# Fitting a nanobody to a HicB family protein

The starting design was a 119-residue nanobody, modelled with its binding loops (CDRs) and part of its framework lying across a helix, a strand and a loop of a bacterial HicB family protein. All structures and binding outcomes here were computed, and none was measured in an experiment.

Target: MDVNKYTYKVFWSEEDQEYVATVAEFPSLSWLASDRQKAESGLLHLVAEVIEDLEQNGEKAPVPLG

Starting nanobody: EVQLVESGGGLVQPGGSLRLSCAASGRTFGIAAMGWFRQAPGQEREFVALITLRGGRTDYSDSAKGRFTISRDNAKNTVYLQMNSLKPEDTGVYFCAAQDYRGLGKYYWGQGTQVTVSS

The predicted pose of the binder on its target:
């Protein structure tokens, strides 16, 4: 299970005054944190949890875009 | 689909405490994370706290750190926000959010619960 192959972006949100991490393959998932590294790690943790759950239920995970 | 219902808001004096609850119902199996956001009148919605479904990882806005605690009761599909040392600046409508990665893959919002911190 290599969630690092997905496409991640991190940006500063003026609305939320937080860094926001997103992942292209899961458009509804995001993680907000006060610094960039925490936003990235939080999103990676969230995606890893989701992939584990999909695999335990015999469901396909999205194919990495790149 | 998922419905989120917030509760626990109210009027409280500065320095006081409130505990907000957000109960998720419907197709909750696909929820990966839940969190709290707030909006004061005339202002944009701002982030307060997030928690993940399985691992319980949390993160907080700077304004919430040290005063607010997000927690989760998986058996009840409910998240909580314990708010301590409340300040007038915490006044606003508090919205629960849920990130669903199954079905339509939607980001869900509750209708909000009002928190007013005033002497």
């Amino acid at each position: 299970m290599d969630v690092n192959k997905y496409t991640y972006k991190v940006f500063w949100s003026e609305e939320d005054q937080e860094y926001v991490a997103t992942v292209a393959e899961f458009p509804s998932l995001s993680w907000l944190a006060s610094d960039r590294q925490k936003a990235e790690s939080g999103l990676l943790h969230l995606v890893a949890e989701v992939i584990e759950d999909l695999e335990q239920n015999g469901e396909k995970a999205p194919v990495p875009l790149g | 689909e998922v419905q989120l219902v917030e509760s626990g808001g109210g009027l409280v004096q500065p320095g006081g405490s409130l505990r907000l609850s957000c109960a998720a119902s419907g197709r909750t199996f696909g929820i990966a994370a839940m969190g709290w956001f707030r909006q004061a009148p005339g202002q944009e919605r701002e982030f307060v706290a997030l928690i993940t479904l399985r691992g319980g990882r949390t993160d907080y806005s700077d304004s919430a750190k040290g005063r607010f605690t997000i927690s989760r009761d998986n058996a009840k599909n409910t998240v909580y926000l314990q708010m301590n040392s409340l300040k007038p600046e915490d006044t606003g409508v508090y919205f629960c959010a849920a990130q669903d990665y199954r079905g339509l893959g939607k980001y869900y919002w509750g209708q909000g619960t009002q928190v007013t911190v005033s002497s």

Residues are numbered sequentially along each chain, not by an antibody scheme. In CDR2, binder Leu50, Thr52, Arg57 and Asp59 gathered around target Trp31, while binder Thr52, Arg54 and Gly55 hydrogen-bonded to target Glu49 on the helix. CDR3 followed the target loop from Ser28 to Ser30 and reached the helix end. The framework's Phe37 and Phe47 covered target Leu32.

## The helix face and the loop beside it

Trial 1 combined R57G, R102G and Y107T. Binder Arg57 had lain against target Trp31 and the helix, hydrogen-bonding to Ser41 and the Lys38 backbone. Binder Arg102 had formed salt bridges with target Asp53 and Glu59, and binder Tyr107 had grazed the target loop. Following these mutations, the nanobody was predicted to bind far less tightly. No reliable pose emerged. Glycine probably could not replace the reach and charge of the arginines.

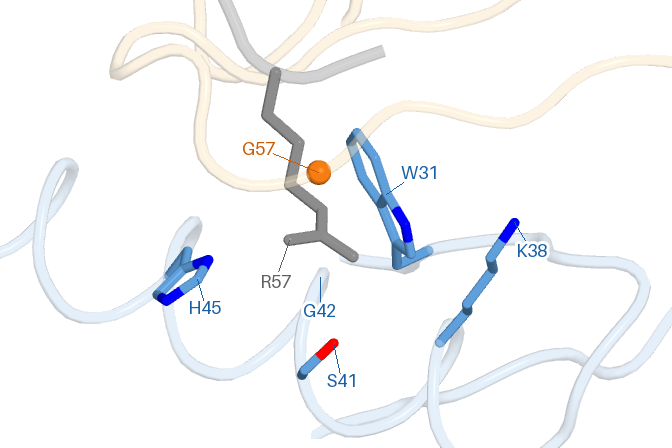
R57G is shown near target Trp31, Ser41 and His45, with the old side chain gray, the new one orange and target residues blue. Only one of the repeated predictions is pictured each time, with dashes for its possible hydrogen bonds; a bond that most other predictions lack is treated as absent in the text.

Trial 2 made F29L, R54N and D59F. Binder Phe29 had been peripheral, whereas binder Arg54 had paired with target Glu52 and binder Asp59 had hydrogen-bonded to target Trp31. When these mutations were introduced, predicted binding was greatly weakened. The nanobody's placement became uncertain, plausibly because asparagine lacks the charge for that salt bridge and a phenylalanine side chain cannot keep that hydrogen bond.

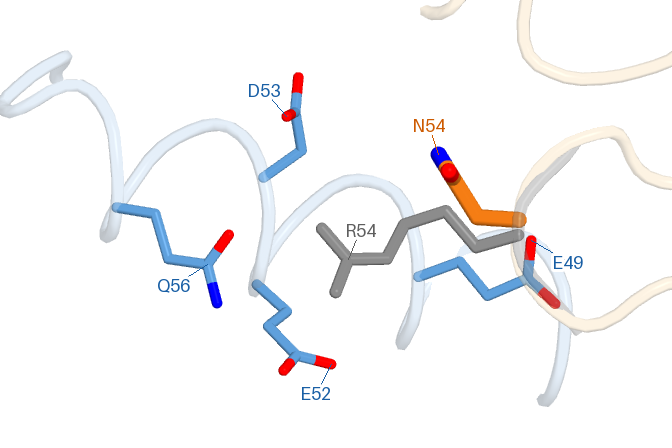
R54N is overlaid on the earlier pose beside target Glu49, Glu52, Asp53 and Gln56.

Trial 3 joined F29L to Q99L and K106A. Binder Gln99 had rested on target Leu29 and hydrogen-bonded to the Ser30 backbone, while binder Phe29 and Lys106 made only glancing contact. The sequence containing these mutations was modelled as binding much more loosely. It found no convincing position, perhaps because leucine's side chain cannot hydrogen-bond to the target backbone.

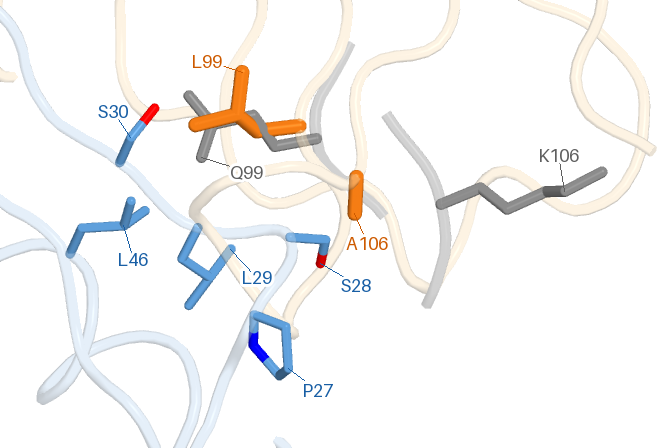
Q99L and K106A are overlaid on the earlier pose near target Ser28, Leu29 and Ser30.

## CDR2 and CDR3 along the helix

Trial 4 introduced R57T, T58I and D59P. Binder Arg57 and Asp59 had both leaned on target Trp31, which binder Thr58 only brushed. The computed effect was strongly unfavorable for binding. There was no dependable complex to inspect, but threonine may have been too short to cover the tryptophan, and proline may have distorted the backbone.

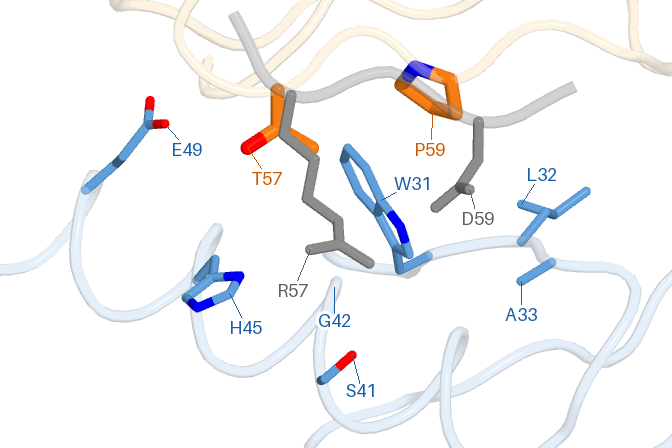
R57T and D59P are shown with target Trp31, Leu32 and His45.

Trial 5 paired R54L with G55K. Both original binder residues had made backbone hydrogen bonds to target Glu49, and the arginine had also engaged target Glu52 and Gln56. The variant complex was predicted to be far less tight than the starting one. Its geometry was unresolved. Leucine likely suited this acidic patch poorly, although its effect could not be separated from the lysine's.

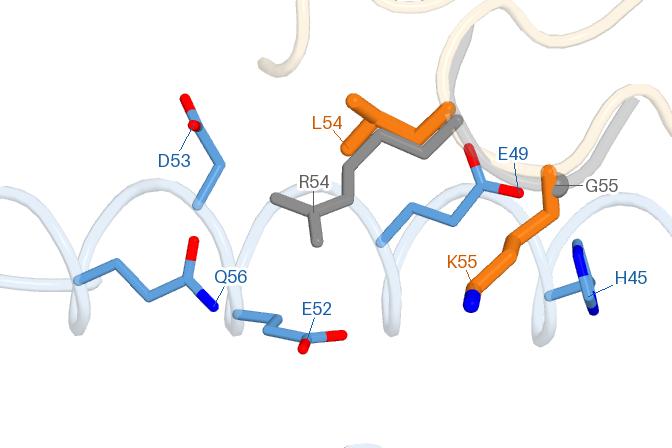
R54L and G55K are overlaid on the earlier pose beside target Glu49, Glu52 and Gln56.

Trial 6 made F29W and Y101F. Binder Phe29 had skimmed target Asp53 and Asn57, while binder Tyr101 had lain against target Val50, Asp53 and Leu54, hydrogen-bonding to the aspartate. In the presence of these mutations, modelled binding appeared sharply diminished. No trustworthy pose showed whether the added bulk, the missing hydroxyl or both were responsible.

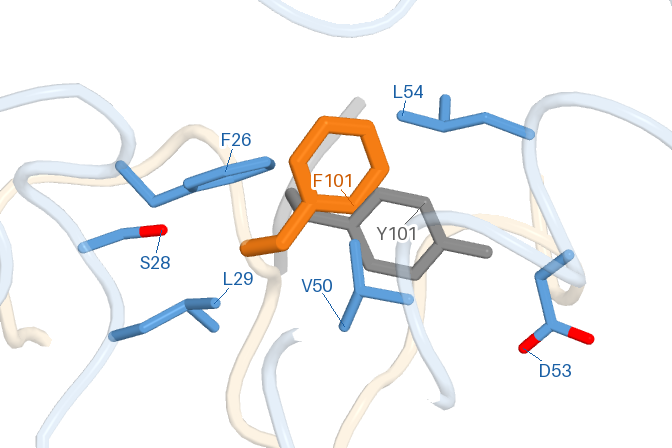
Y101F is shown among target Leu29, Val50, Asp53 and Leu54.

Trial 7 applied G55Y, R57Y and Y107F, still to the starting design. Binder Gly55 had offered target Glu49 only its backbone, binder Arg57 had spanned target Trp31 and the helix, and binder Tyr107 had hardly reached the target. Following these mutations, the nanobody was predicted to bind far more tightly, and it became the best design so far.

Binder Tyr55 kept the backbone bond, lay across target Glu49 and Glu52, and hydrogen-bonded to the latter. Binder Tyr57 covered target Trp31, Gly42 and His45, and binder Phe107 met target Leu32. Broader aromatic packing apparently outweighed the loss of hydrogen bonds, including those from binder Lys65 to target Ser34 and binder Tyr101 to target Asp53.

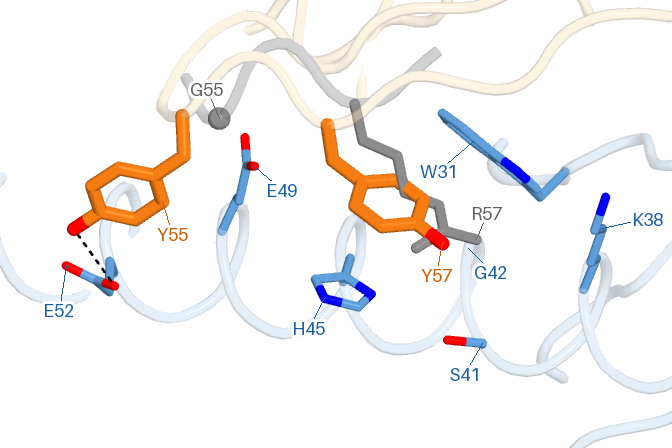
R57Y and G55Y are shown with target Trp31, His45, Glu49 and Glu52.

Trial 8 added D100M, Y101F and G103Y to that design. Binder Asp100 had made a backbone hydrogen bond to target Ser28, which binder Gly103 grazed. Binder Tyr101 had sat among target Leu29, Val50, Asp53 and Leu54, now hydrogen-bonding to Asn57. When these mutations were introduced, predicted binding fell steeply. The pose was indeterminate, and the two bulkier side chains may have disturbed the shape of CDR3.

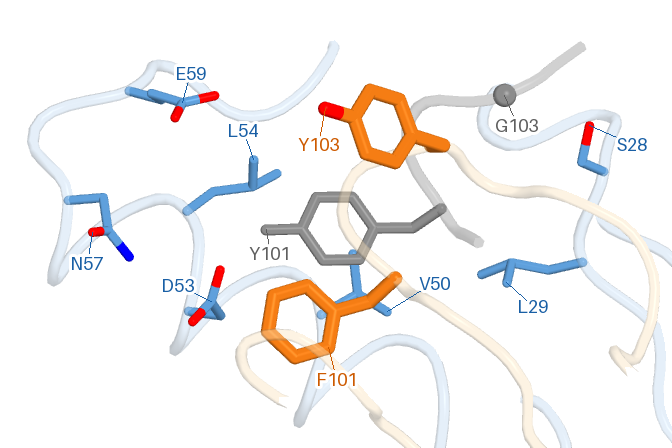
Y101F and G103Y are shown near target Ser28, Leu29, Val50 and Asn57.

Trial 9 made Y55D, G56D and D59E. Binder Tyr55 had covered target Glu49 and Glu52, binder Gly56 had been marginal, and binder Asp59 had bonded to target Trp31. The resulting sequence was modelled as binding more loosely. Binder Asp55 hydrogen-bonded to target His45 but sat close to target Glu49, suggesting charge repulsion. Binder Asp56 found no steady partner, and binder Glu59 touched target Trp31 and Ala33 without the former hydrogen bond.

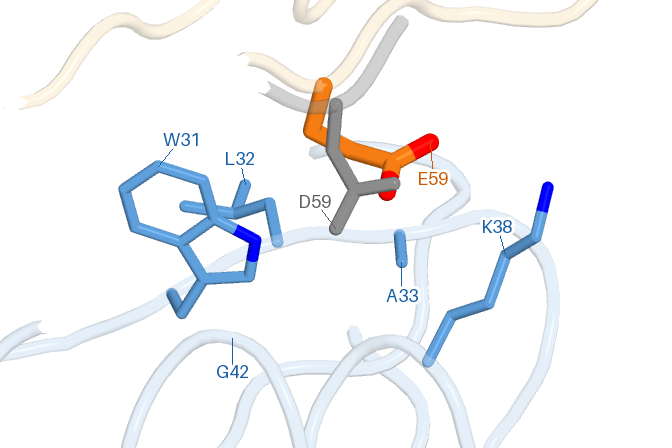
D59E is shown beside target Trp31, Leu32 and Ala33.

## The CDR2 rim and the hydrophobic patch under CDR3

Trial 10 combined L53M and T58A. Binder Leu53 and Thr58 had only brushed target Glu49 and Trp31, respectively. The computed effect was favorable for binding, and both mutations were carried forward. The new residues touched the target just as lightly, so the contacts did not explain the gain.

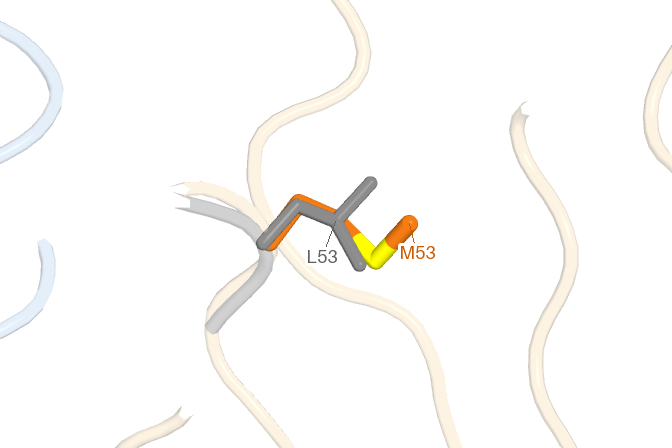
L53M is shown with no target residue close enough to be drawn.

Trial 11 introduced Y101F, G103T and G105I. Binder Tyr101 by now rested on target Leu29, Val50 and Leu54 without a hydrogen bond, and both glycines skirted the target loop. The variant complex was predicted to be tighter than that of the best design so far, and all three mutations were kept.

Binder Phe101 retained the packing and also reached target Phe26, although binder Ile105 stayed marginal. Binder Thr103 made a backbone hydrogen bond to target Ser28, and binder Leu104 and Lys106 gained contacts with target Pro27. CDR3 seemed to have settled closer to the loop. Y101F had also appeared in two losing variants, so its value probably depended on the accompanying residues.

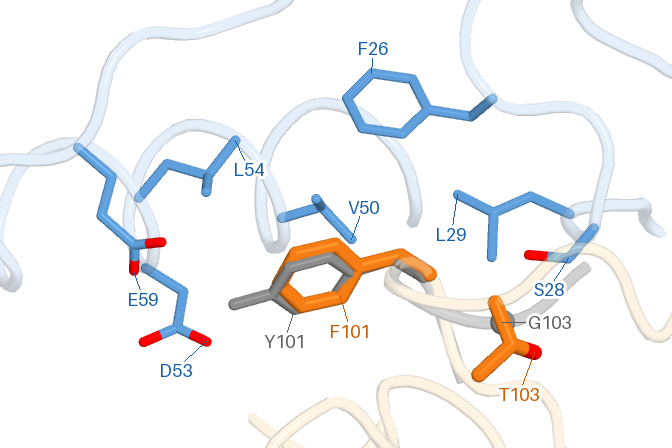
Y101F and G103T are shown with target Phe26, Ser28, Leu29 and Val50.

## Around target Trp31 and the acidic helix

Trial 12 made F29Y, Y57L and D100V. Binder Phe29 had remained peripheral, binder Tyr57 had covered target Trp31, Gly42 and His45, and the backbone of binder Asp100 had bonded to target Ser28. In the presence of these mutations, modelled binding appeared greatly diminished. No credible arrangement was found, possibly because leucine could not reproduce the flat face of the ring.

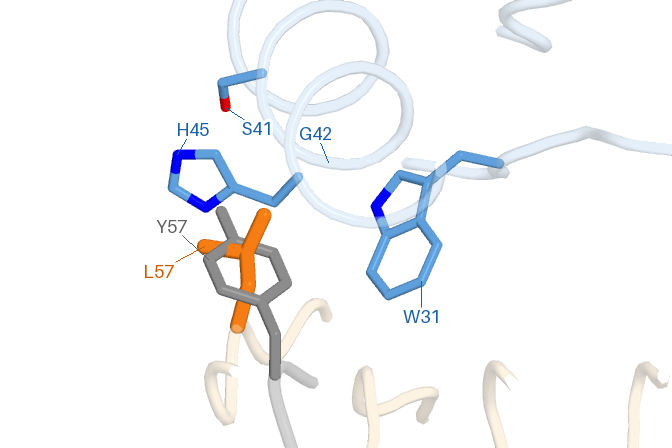
Y57L is shown against target Trp31, Ser41, Gly42 and His45.

Trial 13 paired F29S with Y55K. Binder Phe29 had grazed target Asn57 and Glu59, and binder Tyr55 had engaged target Glu49 and Glu52. Following these mutations, the nanobody was expected to bind about as tightly as the best design so far, which was retained. Binder Ser29 made no lasting contact. Binder Lys55 kept the backbone bond to target Glu49 and formed a salt bridge with Glu52, which may have compensated for the lost ring.

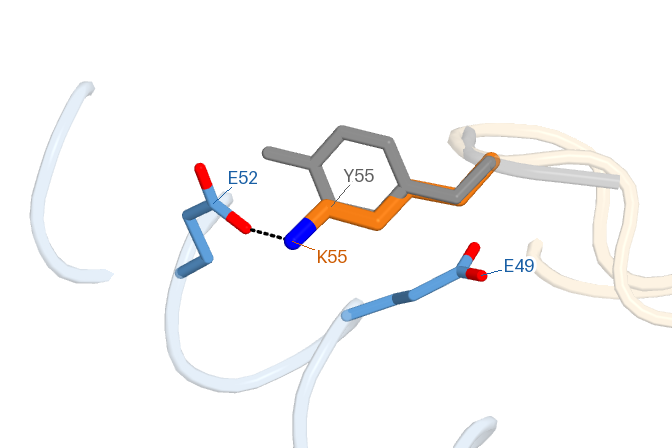
Y55K is shown beside target Glu49 and Glu52.

Trial 14 combined R54E, Y57L and F101L. Binder Arg54 had formed salt bridges with target Glu52 and Asp53, binder Tyr57 had covered target Trp31, and binder Phe101 had occupied the hydrophobic patch. When these mutations were introduced, predicted binding was severely weakened. The nanobody could not be placed reliably, consistent with charge repulsion and reduced aromatic packing.

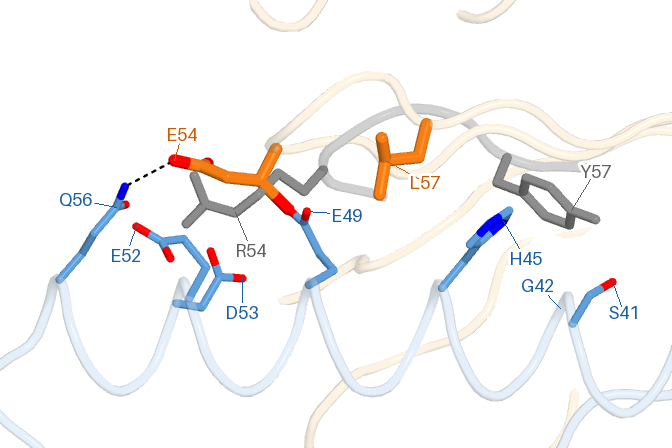
R54E and Y57L are shown near target His45, Glu49, Glu52 and Asp53.

## The target strand and its neighbors

Trial 15 made L50I and L104N. Binder Leu50 had contacted target Trp31 and Leu32, and binder Leu104 had rested on target Pro27. The sequence containing these mutations bound with essentially unchanged tightness in the prediction and was not adopted. Binder Ile50 kept only the tryptophan contact, and binder Asn104 merely skimmed the loop, suggesting that the lost packing contributed little.

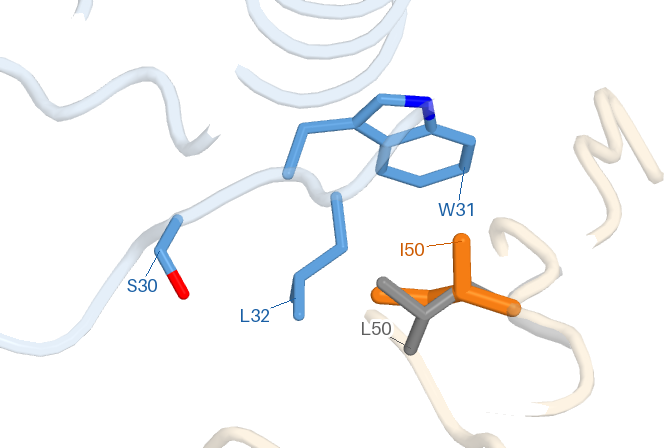
L50I is shown with target Ser30, Trp31 and Leu32.

Trial 16 introduced T52R, F101P and R102S. Binder Thr52 had nestled among target Trp31, Leu46 and Glu49, binder Phe101 had covered the hydrophobic patch, and binder Arg102 had paired with target Glu59. The computed effect was strongly unfavorable for binding. The nanobody adopted a different pose, with its Arg52 against target Thr22 and Pro27 and its Pro101 and Ser102 largely disengaged. Arginine may have been too large for the original site, while CDR3 also lost its anchoring side chains.

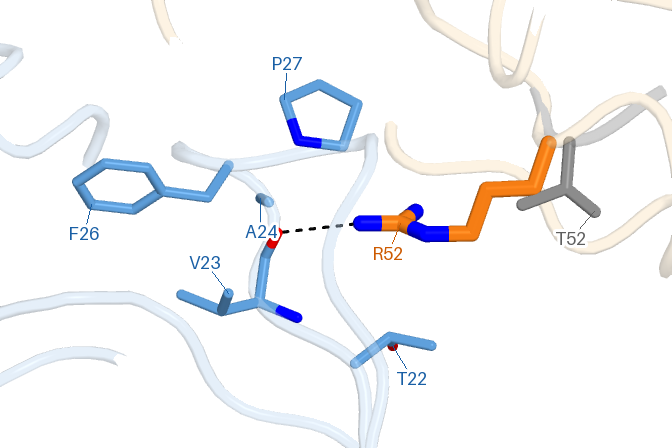
T52R is shown near target Thr22, Val23 and Pro27, with the old binder laid onto the new pose.

Trial 17 paired D59L with T103Y. Binder Asp59 had hydrogen-bonded to target Trp31, and the backbone of binder Thr103 to target Ser28. The variant complex was predicted to be far less tight than that of the best design so far. No clear pose remained. Losing the bond to the tryptophan or crowding CDR3 could each have contributed.

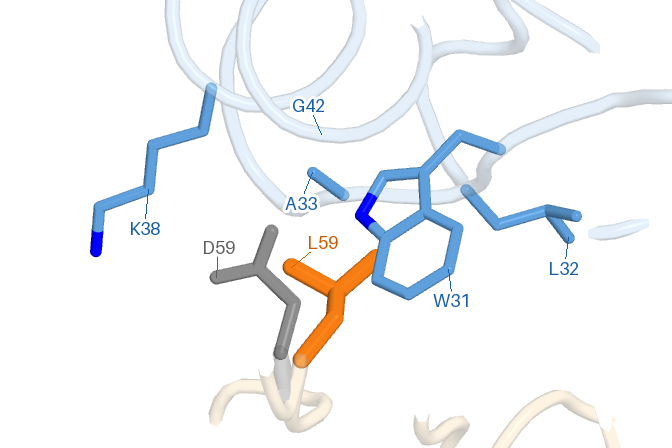
D59L is overlaid on the earlier pose beside target Trp31, Leu32 and Ala33.

## The interface as a whole

The overall best design came from trial 11 and carried L53M, G55Y, R57Y, T58A, Y101F, G103T, G105I and Y107F. It was predicted to bind far better than the start, with a confidently modelled interface.

Final nanobody: EVQLVESGGGLVQPGGSLRLSCAASGRTFGIAAMGWFRQAPGQEREFVALITMRYGYADYSDSAKGRFTISRDNAKNTVYLQMNSLKPEDTGVYFCAAQDFRTLIKFYWGQGTQVTVSS

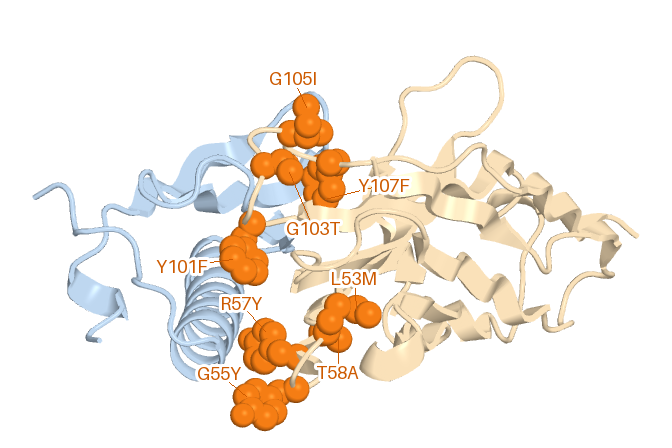
The final complex is shown with the target pale blue, the binder pale orange and the side chains that differ from the start as orange spheres.

Because mutations always came in groups, preferences at single positions remain inferences. The predictions favored aromatic side chains on the target's exposed packing surfaces: binder Tyr57 over target Trp31 and His45, binder Phe101 among target Phe26, Leu29, Val50 and Leu54, and binder Phe107 joining the framework phenylalanines on target Leu32.

Along the acidic helix, they favored a small, polar Thr52 and a positive Arg54 in the binder, with tyrosine or lysine at position 55. They also favored keeping binder Asp59 bonded to target Trp31, and a CDR3 shape that let binder Gln99, Asp100 and Thr103 hydrogen-bond to the target loop.

The changes to avoid, by the same predictions, were acidic residues at binder positions 54 and 55, bulk at 52, small or aliphatic side chains at 57, loss of the ring at 101, and replacement of Asp59.